What does this patch on a Stress-response A/B barrel protein ask of a nanobody?

The chemical problem here is a mixed surface. The target is the Stress-response A/B barrel domain-containing protein from Pinidae, and the site combines two helices with nearby loops. Greasy residues (Leu37, Leu44, Leu48, Pro90, Leu91) sit among charged ones: Glu42, Glu43 and Glu97 on the acidic side, Lys93 and Lys98 on the basic side, with Asp49 in a loop. A binder has to cover the grease without leaving those charges badly matched.

The binder is a nanobody, a single antibody domain that reads its target mostly through three loops, CDR1 to CDR3. Everything below, structures and binding effects alike, was predicted by computer; nothing was measured, so whether any of these designs really binds is unknown. Numbering runs straight along each chain as shown, not by an antibody scheme.

Target sequence: MANSEEESTRTTAIIDFKHTVLAKFKSDLPTQQLQQLIQGLEELCSHLDFVKSFEWGTDFGQVKRQKGFTHIFVITFYGPEGLGAYVSHPLHKSYAEKFMASIEDILILDYSPLYVKSC

Starting nanobody: QVQLVESGGGLVQPGGSLRLSCAASGFTLSSHFMSWVRQAPGEGFEWVSSIFTYGFVFDGDSAKGRFTTSRDDAKNTLYLQMSNLQPEDTGVYYCATGAGFSVNLRFDSWGQGTQVTVSS

Here is the predicted structure of the unmutated complex.
């Protein structure tokens, strides 16, 4: 059972690590199949205890510099070791094969965020 | 009060097919992460496949291209359709419930298993 000082110190020292995926899906991918892929990823992330959070969205479309990417998926880990656990996890290996079979193009950026005040 | 009962195992020749069933009671099967796991004689457990509450199926290496996991919500039953069976597929097949996962798969409740034997 962590004491309040340990929790505060641990919270301050915890560094998010984000696995960010931009995707362009194949033009012939049925909408329902895309929905199933996304639902599969949502549920996968909810069951992996080393995943801190998952979010996704579609390009808003106002700034036309997306280079054809339509979707963004962001998985947050408690640290960079979470990405290693994720990539090697048997559930992820199965999921990734189906995901990669459905995309035309992909861009992946992995980073620890630098949190700054908004201007 | 949670029970999982596997059935449908048997003796089959190489190249043959079997359909395994896992009848669930004491809970609604479609609201849980469900898996097939197998154990060959003298070996550890091998993850075969899983199905999530939305119906998305995850396949282990042994299942790809040969095994199909499905469920019938009305019958509260999980299925594993196995085809092109080989002697290496011999073992006891279990259905199991999952929970939150670490770097390894972990299963909370298990059935008694059903024996699959593929004679060469």
């Amino acid at each position: 059972m962590a004491n309040s000082e340990e929790e505060s110190t641990r919270t301050t020292a915890i560094i998010d690590f984000k696995h960010t995926v931009l995707a362009k899906f194949k033009s012939d991918l049925p909408t329902q199949q895309l929905q199933q892929l996304i639902q599969g990823l949502e549920e996968l992330c909810s069951h992996l205890d080393f995943v801190k959070s998952f979010e996704w969205g579609t390009d808003f479309g106002q700034v036309k510099r997306q280079k054809g990417f339509t979707h963004i998926f962001v998985i947050t880990f408690y640290g960079p070791e979470g990405l290693g656990a994720y990539v090697s996890h048997p559930l992820h290996k199965s999921y990734a094969e189906k995901f990669m079979a459905s995309i035309e193009d992909i861009l992946i950026l992995d980073y620890s965020p630098l949190y700054v005040k908004s201007c | 009060q949670v029970q999982l009962v596997e059935s449908g195992g048997g003796l089959v020749q190489p190249g043959g097919s079997l359909r395994l069933s896992c009848a669930a009671s004491g809970f609604t099967l479609s609201s849980h992460f469900m898996s097939w796991v197998r154990q060959a004689p003298g070996e550890g457990f091998e993850w075969v496949s899983s199905i999530f509450t939305y119906g998305f199926v995850f396949d282990g290496d042994s299942a790809k291209g040969r095994f199909t996991t499905s469920r019938d919500d009305a019958k509260n039953t999980l299925y594993l359709q196995m085809s092109n069976l080989q002697p290496e597929d011999t073992g006891v097949y279990y259905c199991a419930t999952g929970a939150g996962f670490s770097v390894n798969l972990r299963f909370d409740s298990w059935g008694q298993g059903t024996q699959v034997t593929v004679s060469s």

In the starting model, Phe52, Phe56 and Phe58 of CDR2 cover much of the helical surface, while Phe101 and Leu105 of CDR3 reach towards His47, His89, Pro90 and Leu91. Each round changes one or two residues of the best design so far.

1. The first round is p.Val57Phe/p.Phe101Ala. Val57, in CDR2, gives a backbone hydrogen bond to the target's Lys98. Phe101, in CDR3, packs against His47 and Leu91 and shares backbone-to-backbone hydrogen bonds with His47 and Asp49. If I had to sum up the predicted effect of the pair in a word, it'd be worse. The starting design stays in place. The model settles on no reliable pose, so the new contacts can't be read. Cutting Phe101 down to a methyl group probably gives up greasy contact, but the pair doesn't show which mutation matters more.

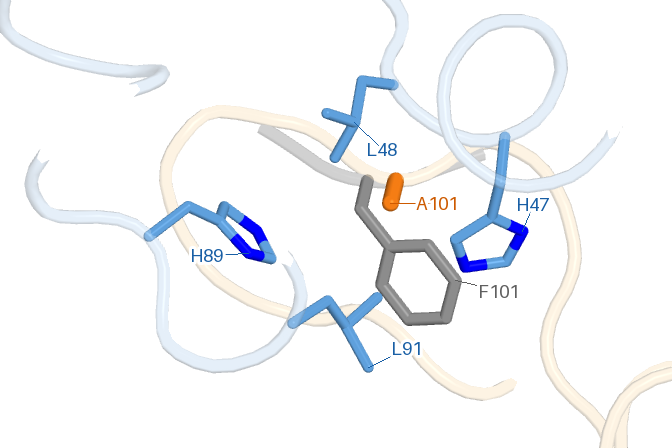
Close-up of p.Phe101Ala, with the old side chain in gray, the new one in orange, and the target's His47, Leu48, His89 and Leu91 in blue. Here and below, any dashes link polar atoms that lie close in one sampled model; some don't hold up in repeat predictions, and the text doesn't count them.

2. Next comes p.Ser50Asn, at the start of CDR2. Ser50 is small and only grazes the target's Leu91. One would expect the p.Ser50Asn variant, compared with the best design so far, to bind the target much more weakly. The mutation is dropped. Again there is no dependable pose, so the contacts don't explain the size of the predicted loss. A plausible guess is that the larger, more polar Asn fits poorly next to a leucine.

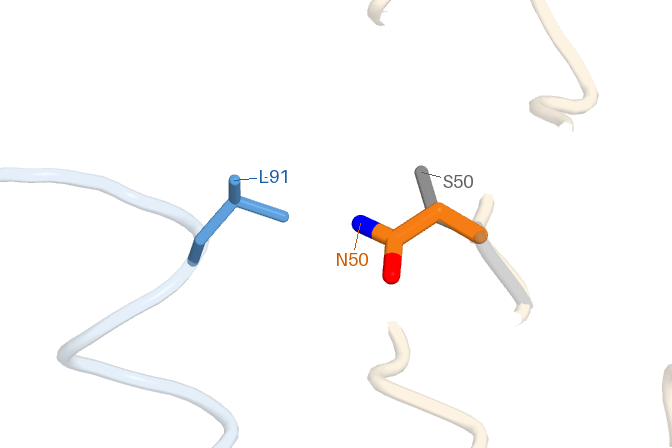
Close-up of p.Ser50Asn, the variant laid onto the earlier design's pose, with the target's Leu91.

3. This round is p.Thr53Asn/p.Ser102Asn. Thr53, in CDR2, packs on the target's Glu43 and hydrogen-bonds to it through both backbone and side chain. Ser102, in CDR3, offers a backbone hydrogen bond to His89. Upon p.Thr53Asn/p.Ser102Asn, the complex with the target is predicted to form far less readily. Neither mutation is kept. The interface can't be modelled with confidence, so there is nothing solid to say about what replaces the old contacts. Nor can the blame be divided: either mutation, or the combination, could be responsible.

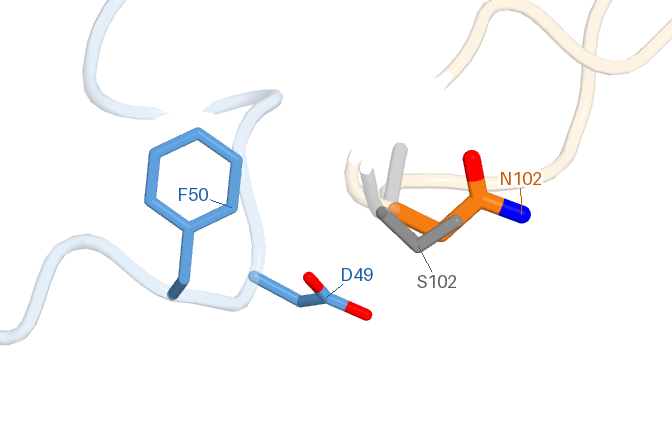
Close-up of p.Ser102Asn, with the target's Asp49 and Phe50.

4. Now p.Asp59Gln, at the end of CDR2. Asp59 forms a salt bridge with the target's Lys98, and its backbone hydrogen-bonds to Ser94. In the p.Asp59Gln variant, recognition of the target is predicted to be poorer than in the best design so far, which therefore remains unchanged. The variant's pose is too uncertain to read, but the chemistry suggests a reason: Gln is polar yet uncharged, so it can't replace a salt bridge to a lysine.

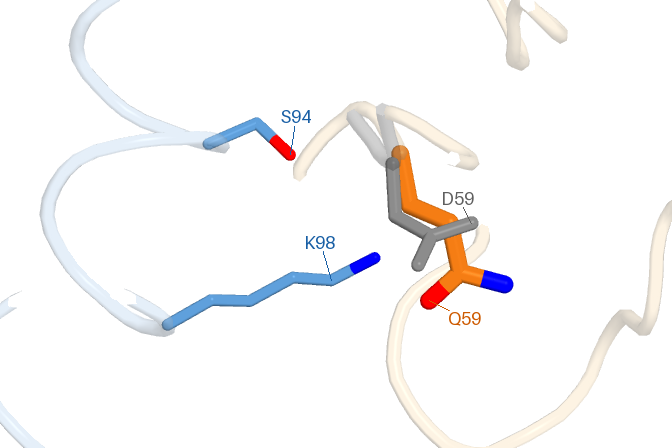
Close-up of p.Asp59Gln, with the target's Ser94 and Lys98.

5. The mutation here is p.Tyr54Arg, in CDR2. Tyr54 packs on the target's Gln39 and Glu43, and its backbone hydrogen-bonds to Glu43. LOG variant=p.Tyr54Arg outcome: binder likely tighter than the best design so far, by prediction. Arg54 is carried forward. Oddly, the listed contacts shrink, with Arg54 packing only on Gln39, so they don't account for the gain. A reasonable inference is longer-range charge: Glu42 and Glu43 are close by, and a positive side chain should suit that neighborhood.

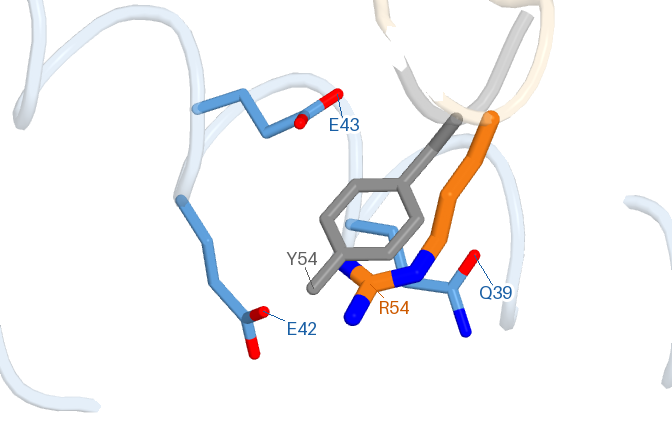
Close-up of p.Tyr54Arg, with the target's Gln39, Glu42 and Glu43.

6. Two CDR3 mutations arrive together, p.Gly98Leu/p.Ser102Asn. Gly98 has no steady contact with the target, and Ser102 gives its backbone hydrogen bond to His89. If I had to sum up the predicted effect of this pair in a word, it'd be better, and by a wide margin. Both are carried forward. Asn102 now packs on the target's Asp49 and hydrogen-bonds to both its side chain and its backbone, while Leu98 just brushes Leu91. Phe101 shifts too, picking up Leu48 and His89 but losing its backbone bond to Asp49. The new polar contacts with Asp49 are a likely contributor, though the pair never separates Asn102 from Leu98.

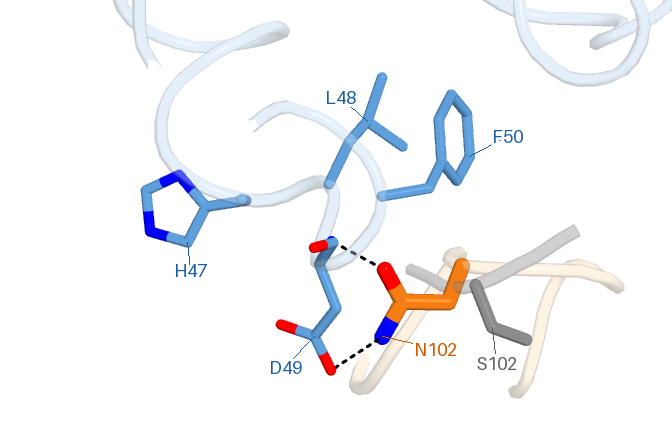
Close-up of p.Ser102Asn, with the target's His47, Leu48, Asp49 and Phe50.

7. This round is p.Arg54Gln/p.Asn102Asp. Arg54 packs on the target's Gln39 and Glu43, with a backbone hydrogen bond to Glu43; Asn102 holds Asp49 as just described. One would expect the p.Arg54Gln/p.Asn102Asp variant, compared with the best design so far, to bind the target more weakly. Arg54 and Asn102 stay. Gln54 keeps all the contacts Arg54 had. Asp102 still packs on Asp49 and bonds to its backbone, but no longer bonds to its side chain. Two negative charges now sit close together there, which probably hurts, although the lost positive charge at 54 may count as well.

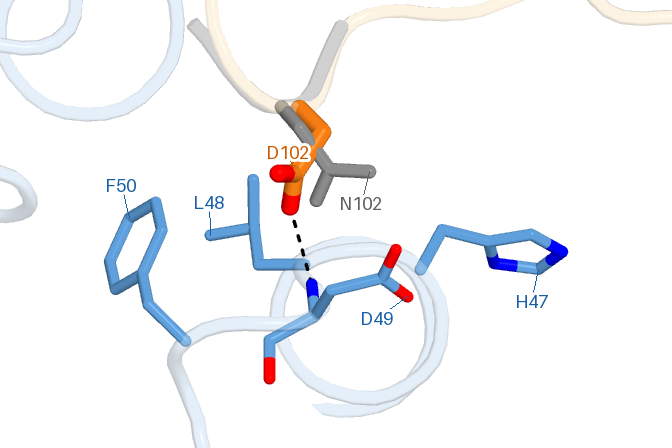
Close-up of p.Asn102Asp, with the target's His47, Leu48, Asp49 and Phe50.

8. Back to CDR3 for p.Phe101Ser. In the current model Phe101 packs on the target's Leu44, His47, Leu48, His89 and Leu91, and its backbone hydrogen-bonds to His89. Upon p.Phe101Ser, the complex with the target is predicted to form less readily, so Phe101 remains. Ser101 touches only His47 and Leu48, plus a hydrogen bond to His89. Nearby, Asn102 loses every contact with Asp49, while Phe52, Leu98 and Leu105 each pick up a histidine contact. The likely reason is that a small polar side chain can't cover the leucines that Phe101 covered.

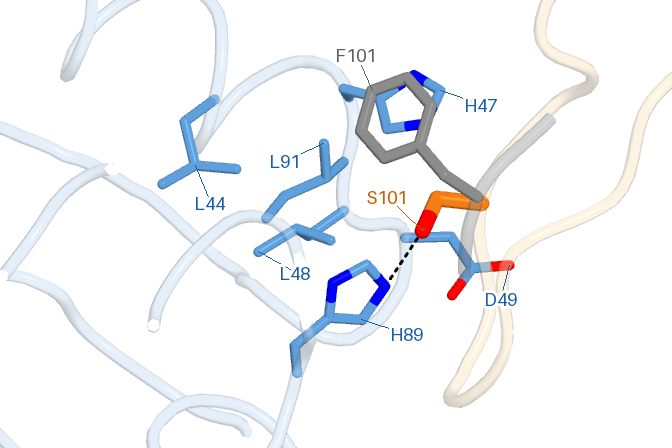
Close-up of p.Phe101Ser, with the target's Leu44, His47, Leu48, Asp49, His89 and Leu91.

9. The mutation is p.Thr53Tyr, in CDR2, where Thr53 now makes a side-chain hydrogen bond to the target's Glu43. In the p.Thr53Tyr variant, recognition of the target is predicted to be poorer than in the best design so far, and Thr53 is retained. Tyr53 packs on Glu43 and bonds to it through its backbone, but the side-chain hydrogen bond is gone. Its neighbor Phe52 trades Leu91 for Leu44. My inference is that the bulk of Tyr costs more here than its extra packing returns.

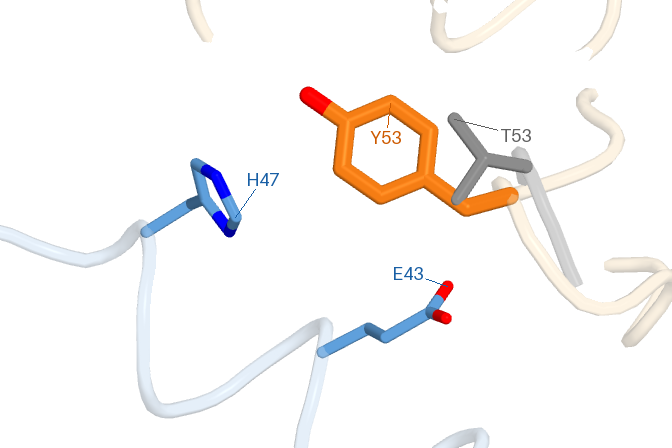
Close-up of p.Thr53Tyr, with the target's Glu43 and His47.

10. Position 57 comes up again, alone this time, as p.Val57Arg. Val57's backbone still hydrogen-bonds to the target's Lys98. LOG variant=p.Val57Arg outcome: binder likely looser than the best design so far, by prediction. Val57 stays. Arg57 keeps the same backbone hydrogen bond, so the contacts don't explain the loss. One possibility is simple repulsion, since the mutation brings a positive charge into the area around a lysine.

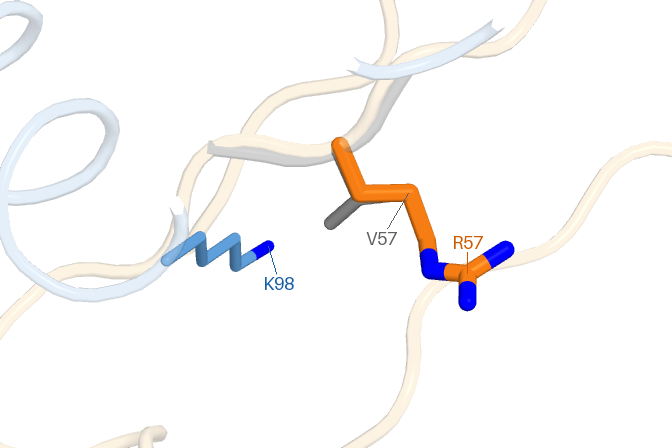
Close-up of p.Val57Arg, with the target's Lys98.

11. Here Phe101 meets a greasy replacement, p.Phe101Ile. The old side chain has the same broad contacts as in round 8: Leu44, His47, Leu48, His89 and Leu91, plus the backbone bond to His89. If I had to sum up the predicted effect of p.Phe101Ile in a word, it'd be neutral. With no clear gain, Phe101 is kept. Ile101 still packs on His47, Leu48 and Leu91 and keeps the backbone hydrogen bond, giving up Leu44 and the packing on His89. It seems that a bulky greasy side chain is enough here, and that an aromatic ring isn't strictly needed.

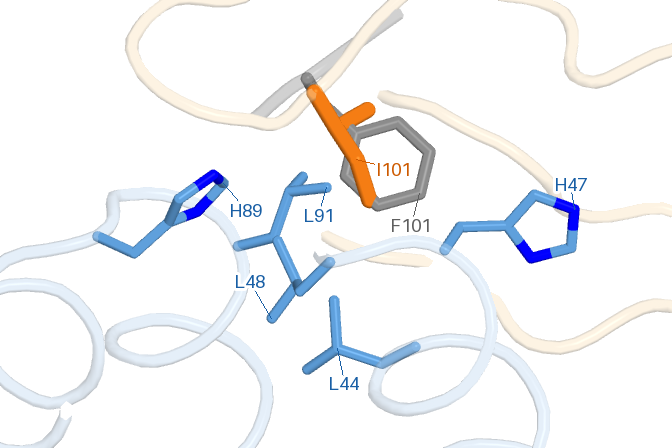
Close-up of p.Phe101Ile, with the target's Leu44, His47, Leu48, His89 and Leu91.

12. Now p.Phe58Ser, in CDR2. Phe58 packs on the target's Leu44, Leu91, Ser94 and Tyr95. One would expect the p.Phe58Ser variant, compared with the best design so far, to bind the target far more weakly. Phe58 stays. Ser58 reaches only Leu91, by light packing and a side-chain hydrogen bond to its backbone. Among the neighbors, Phe56 loses Gln36 and Phe52 gains Gly40. One hydrogen bond probably can't pay for the greasy surface uncovered when the ring disappears.

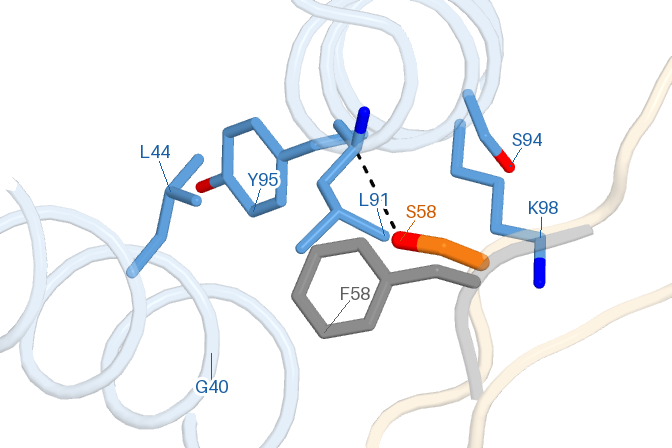
Close-up of p.Phe58Ser, with the target's Gly40, Leu44, Leu91, Ser94, Tyr95 and Lys98.

13. Two aromatic residues change at once in p.Phe33Ile/p.Phe52Tyr. Phe33, in CDR1, packs on the target's Glu43 and His47; Phe52, in CDR2, packs on Glu43 and Leu91. Upon p.Phe33Ile/p.Phe52Tyr, the complex with the target is predicted to form far less readily, and both phenylalanines are retained. No trustworthy pose comes out, so the contacts can't say why. Ile lacks a ring and Tyr adds a polar hydroxyl; either could matter, and the round doesn't separate them.

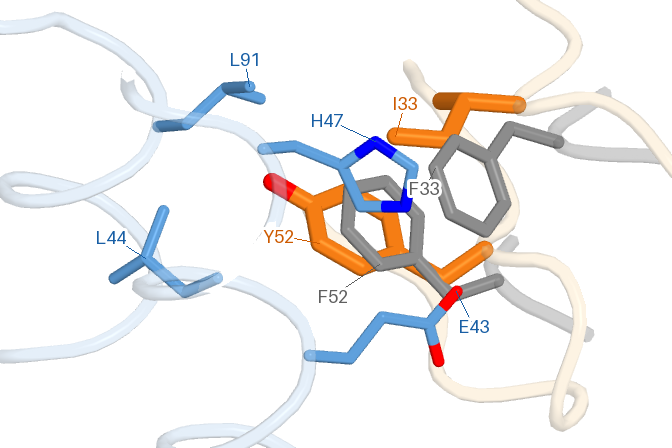
Close-up of p.Phe52Tyr and p.Phe33Ile, with the target's Glu43, Leu44, His47 and Leu91.

14. This round is p.Gly55Gln/p.Leu105Asn. Gly55, in CDR2, comes only just within reach of the target's Gln36. Leu105, in CDR3, packs on Pro90 and Leu91. In the p.Gly55Gln/p.Leu105Asn variant, recognition of the target is predicted to be much poorer than in the best design so far, so the pair is set aside. The predicted complex is too uncertain to give new contacts. Polar Asn is a poor match for Pro90 and Leu91, which may be part of it, but the added bulk at Gly55 can't be ruled out.

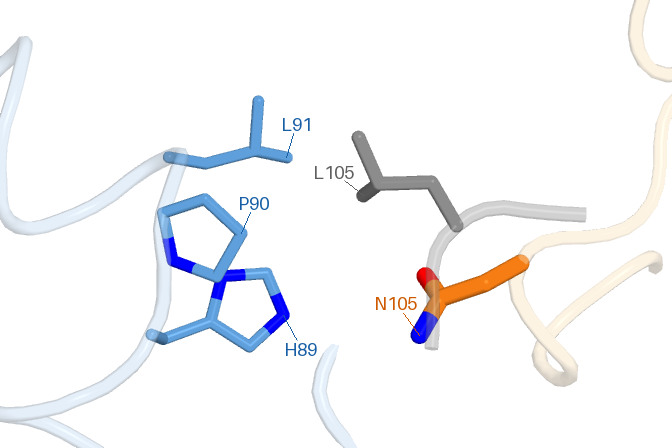
Close-up of p.Leu105Asn, the variant laid onto the earlier design's pose, with the target's His89, Pro90 and Leu91.

15. CDR2 changes twice in p.Thr53Arg/p.Phe58Trp. Thr53 holds its side-chain hydrogen bond to the target's Glu43, and Phe58 packs on Leu44, Leu91, Ser94 and Tyr95. LOG variant=p.Thr53Arg/p.Phe58Trp outcome: binder likely far looser than the best design so far, by prediction. Thr53 and Phe58 both remain. With no firm pose, the contacts give no explanation. Both new side chains are larger than the old ones, so crowding is a fair guess, but its source stays open.

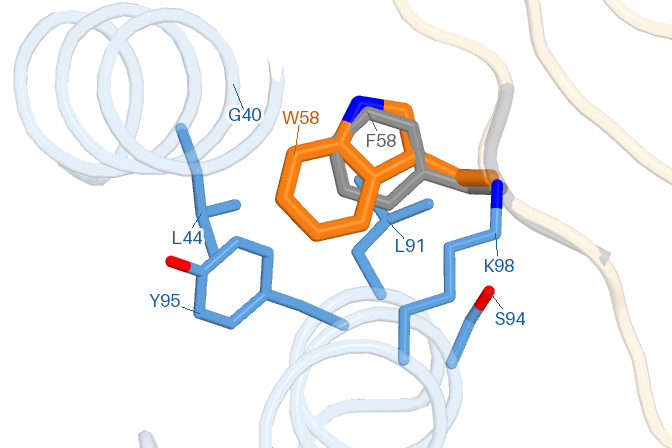
Close-up of p.Phe58Trp, with the target's Gly40, Leu44, Leu91, Ser94, Tyr95 and Lys98.

16. Position 54 gets a single mutation, p.Arg54His. Arg54 packs on the target's Gln39 and Glu43, with its backbone bonded to Glu43. If I had to sum up the predicted effect of p.Arg54His in a word, it'd be worse. Arg54 stays. Yet His54 keeps all those contacts and even adds a side-chain hydrogen bond to Glu43, so counting contacts would mislead here. The likelier explanation is charge: His is mostly neutral at ordinary pH, while Arg is reliably positive beside Glu42 and Glu43.

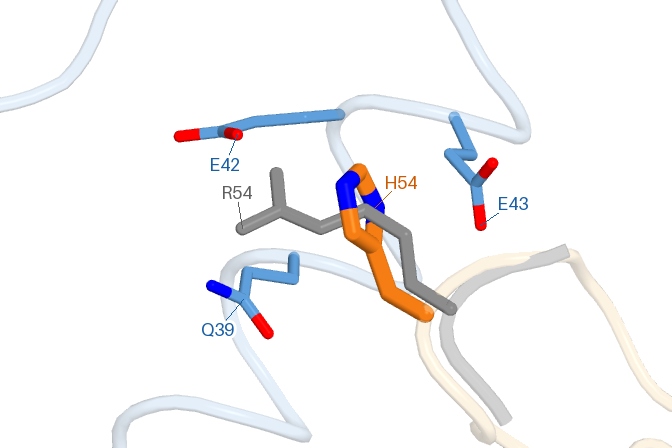
Close-up of p.Arg54His, with the target's Gln39, Glu42 and Glu43.

17. The next pair is p.Phe33Tyr/p.Leu105Glu. Phe33 packs on the target's Glu43 and His47, and Leu105 on Pro90 and Leu91. One would expect the p.Phe33Tyr/p.Leu105Glu variant, compared with the best design so far, to bind the target far more weakly. Neither mutation is adopted. Tyr33 keeps His47 but loses Glu43. Glu105 packs on and hydrogen-bonds to His89, but leaves Pro90 and Leu91. Phe101 also lets go of Leu91 and of its backbone bond to His89. Putting a charge where a greasy side chain covered Pro90 and Leu91 is a likely cost, though Tyr33 may share the blame.

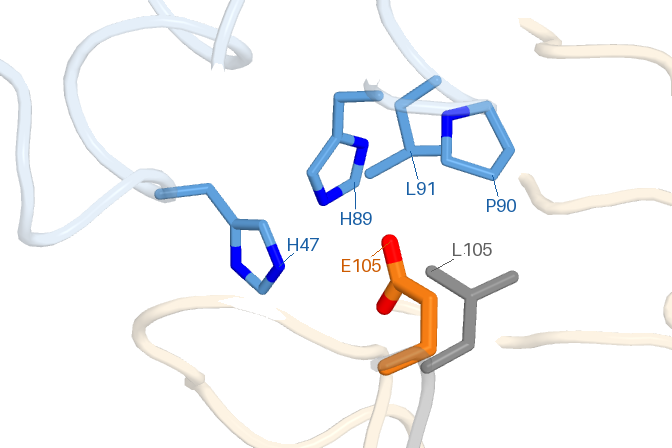
Close-up of p.Leu105Glu, with the target's His47, His89, Pro90 and Leu91.

18. One more mutation at the CDR3 tip, p.Phe101Asn. Phe101 still covers the target's Leu44, His47, Leu48, His89 and Leu91, with its backbone bonded to His89. Upon p.Phe101Asn, the complex with the target is predicted to form less readily, and Phe101 holds its place. Asn101 packs on Asp49 instead, and Asn102 loses all its own contacts with Asp49. As with Ser101, a polar side chain probably can't make up for the lost greasy cover.

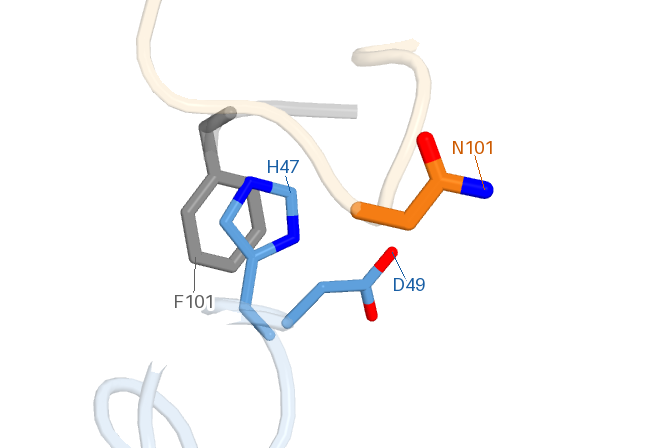
Close-up of p.Phe101Asn, the old binder laid onto the new pose, with the target's His47 and Asp49.

That was the last round. The overall best is the design from round 6, which carries p.Tyr54Arg/p.Gly98Leu/p.Ser102Asn relative to the start and is predicted to bind far better than it.

Final nanobody: QVQLVESGGGLVQPGGSLRLSCAASGFTLSSHFMSWVRQAPGEGFEWVSSIFTRGFVFDGDSAKGRFTTSRDDAKNTLYLQMSNLQPEDTGVYYCATLAGFNVNLRFDSWGQGTQVTVSS

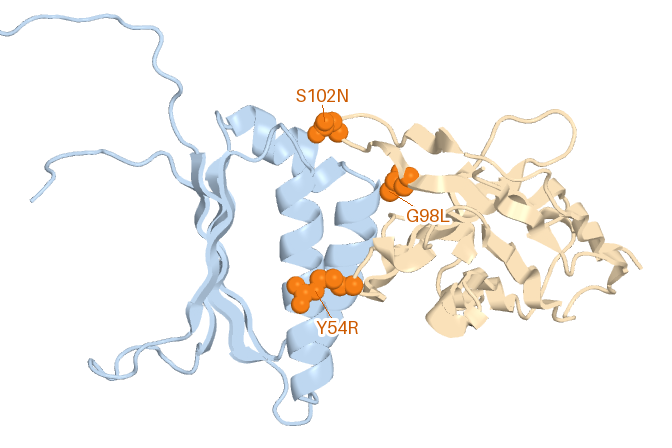
The whole final complex, with the target in pale blue, the binder in pale orange, and the side chains that differ from the start shown as orange spheres.

So what does this target want from a binder? The predictions favor a greasy core ringed by matched charges. Phe58 is the clearest core residue: Ser alone is far worse there, while Trp was only seen alongside another mutation. Position 101 wants greasy bulk, with Phe and Ile about equal and Ser and Asn worse. Leu105 probably needs to stay greasy over Pro90 and Leu91, and Phe33 and Phe52 look worth keeping, but every test of those three came in a pair.

Around that core, the predictions favor a positive Arg at 54, near Glu42 and Glu43, and a negative Asp at 59, facing Lys98. Asn102 suits Asp49 in the model, though its gain arrived together with Leu98. Thr53 is best left small, with its side chain bonded to Glu43, and Ser50 is best left alone.

What to avoid is polar side chains over the leucines, an added positive charge at 57 near Lys98, and probably a negative charge at 102 beside Asp49. And don't rank variants by contacts alone: His54 gains a hydrogen bond and is still predicted to be worse.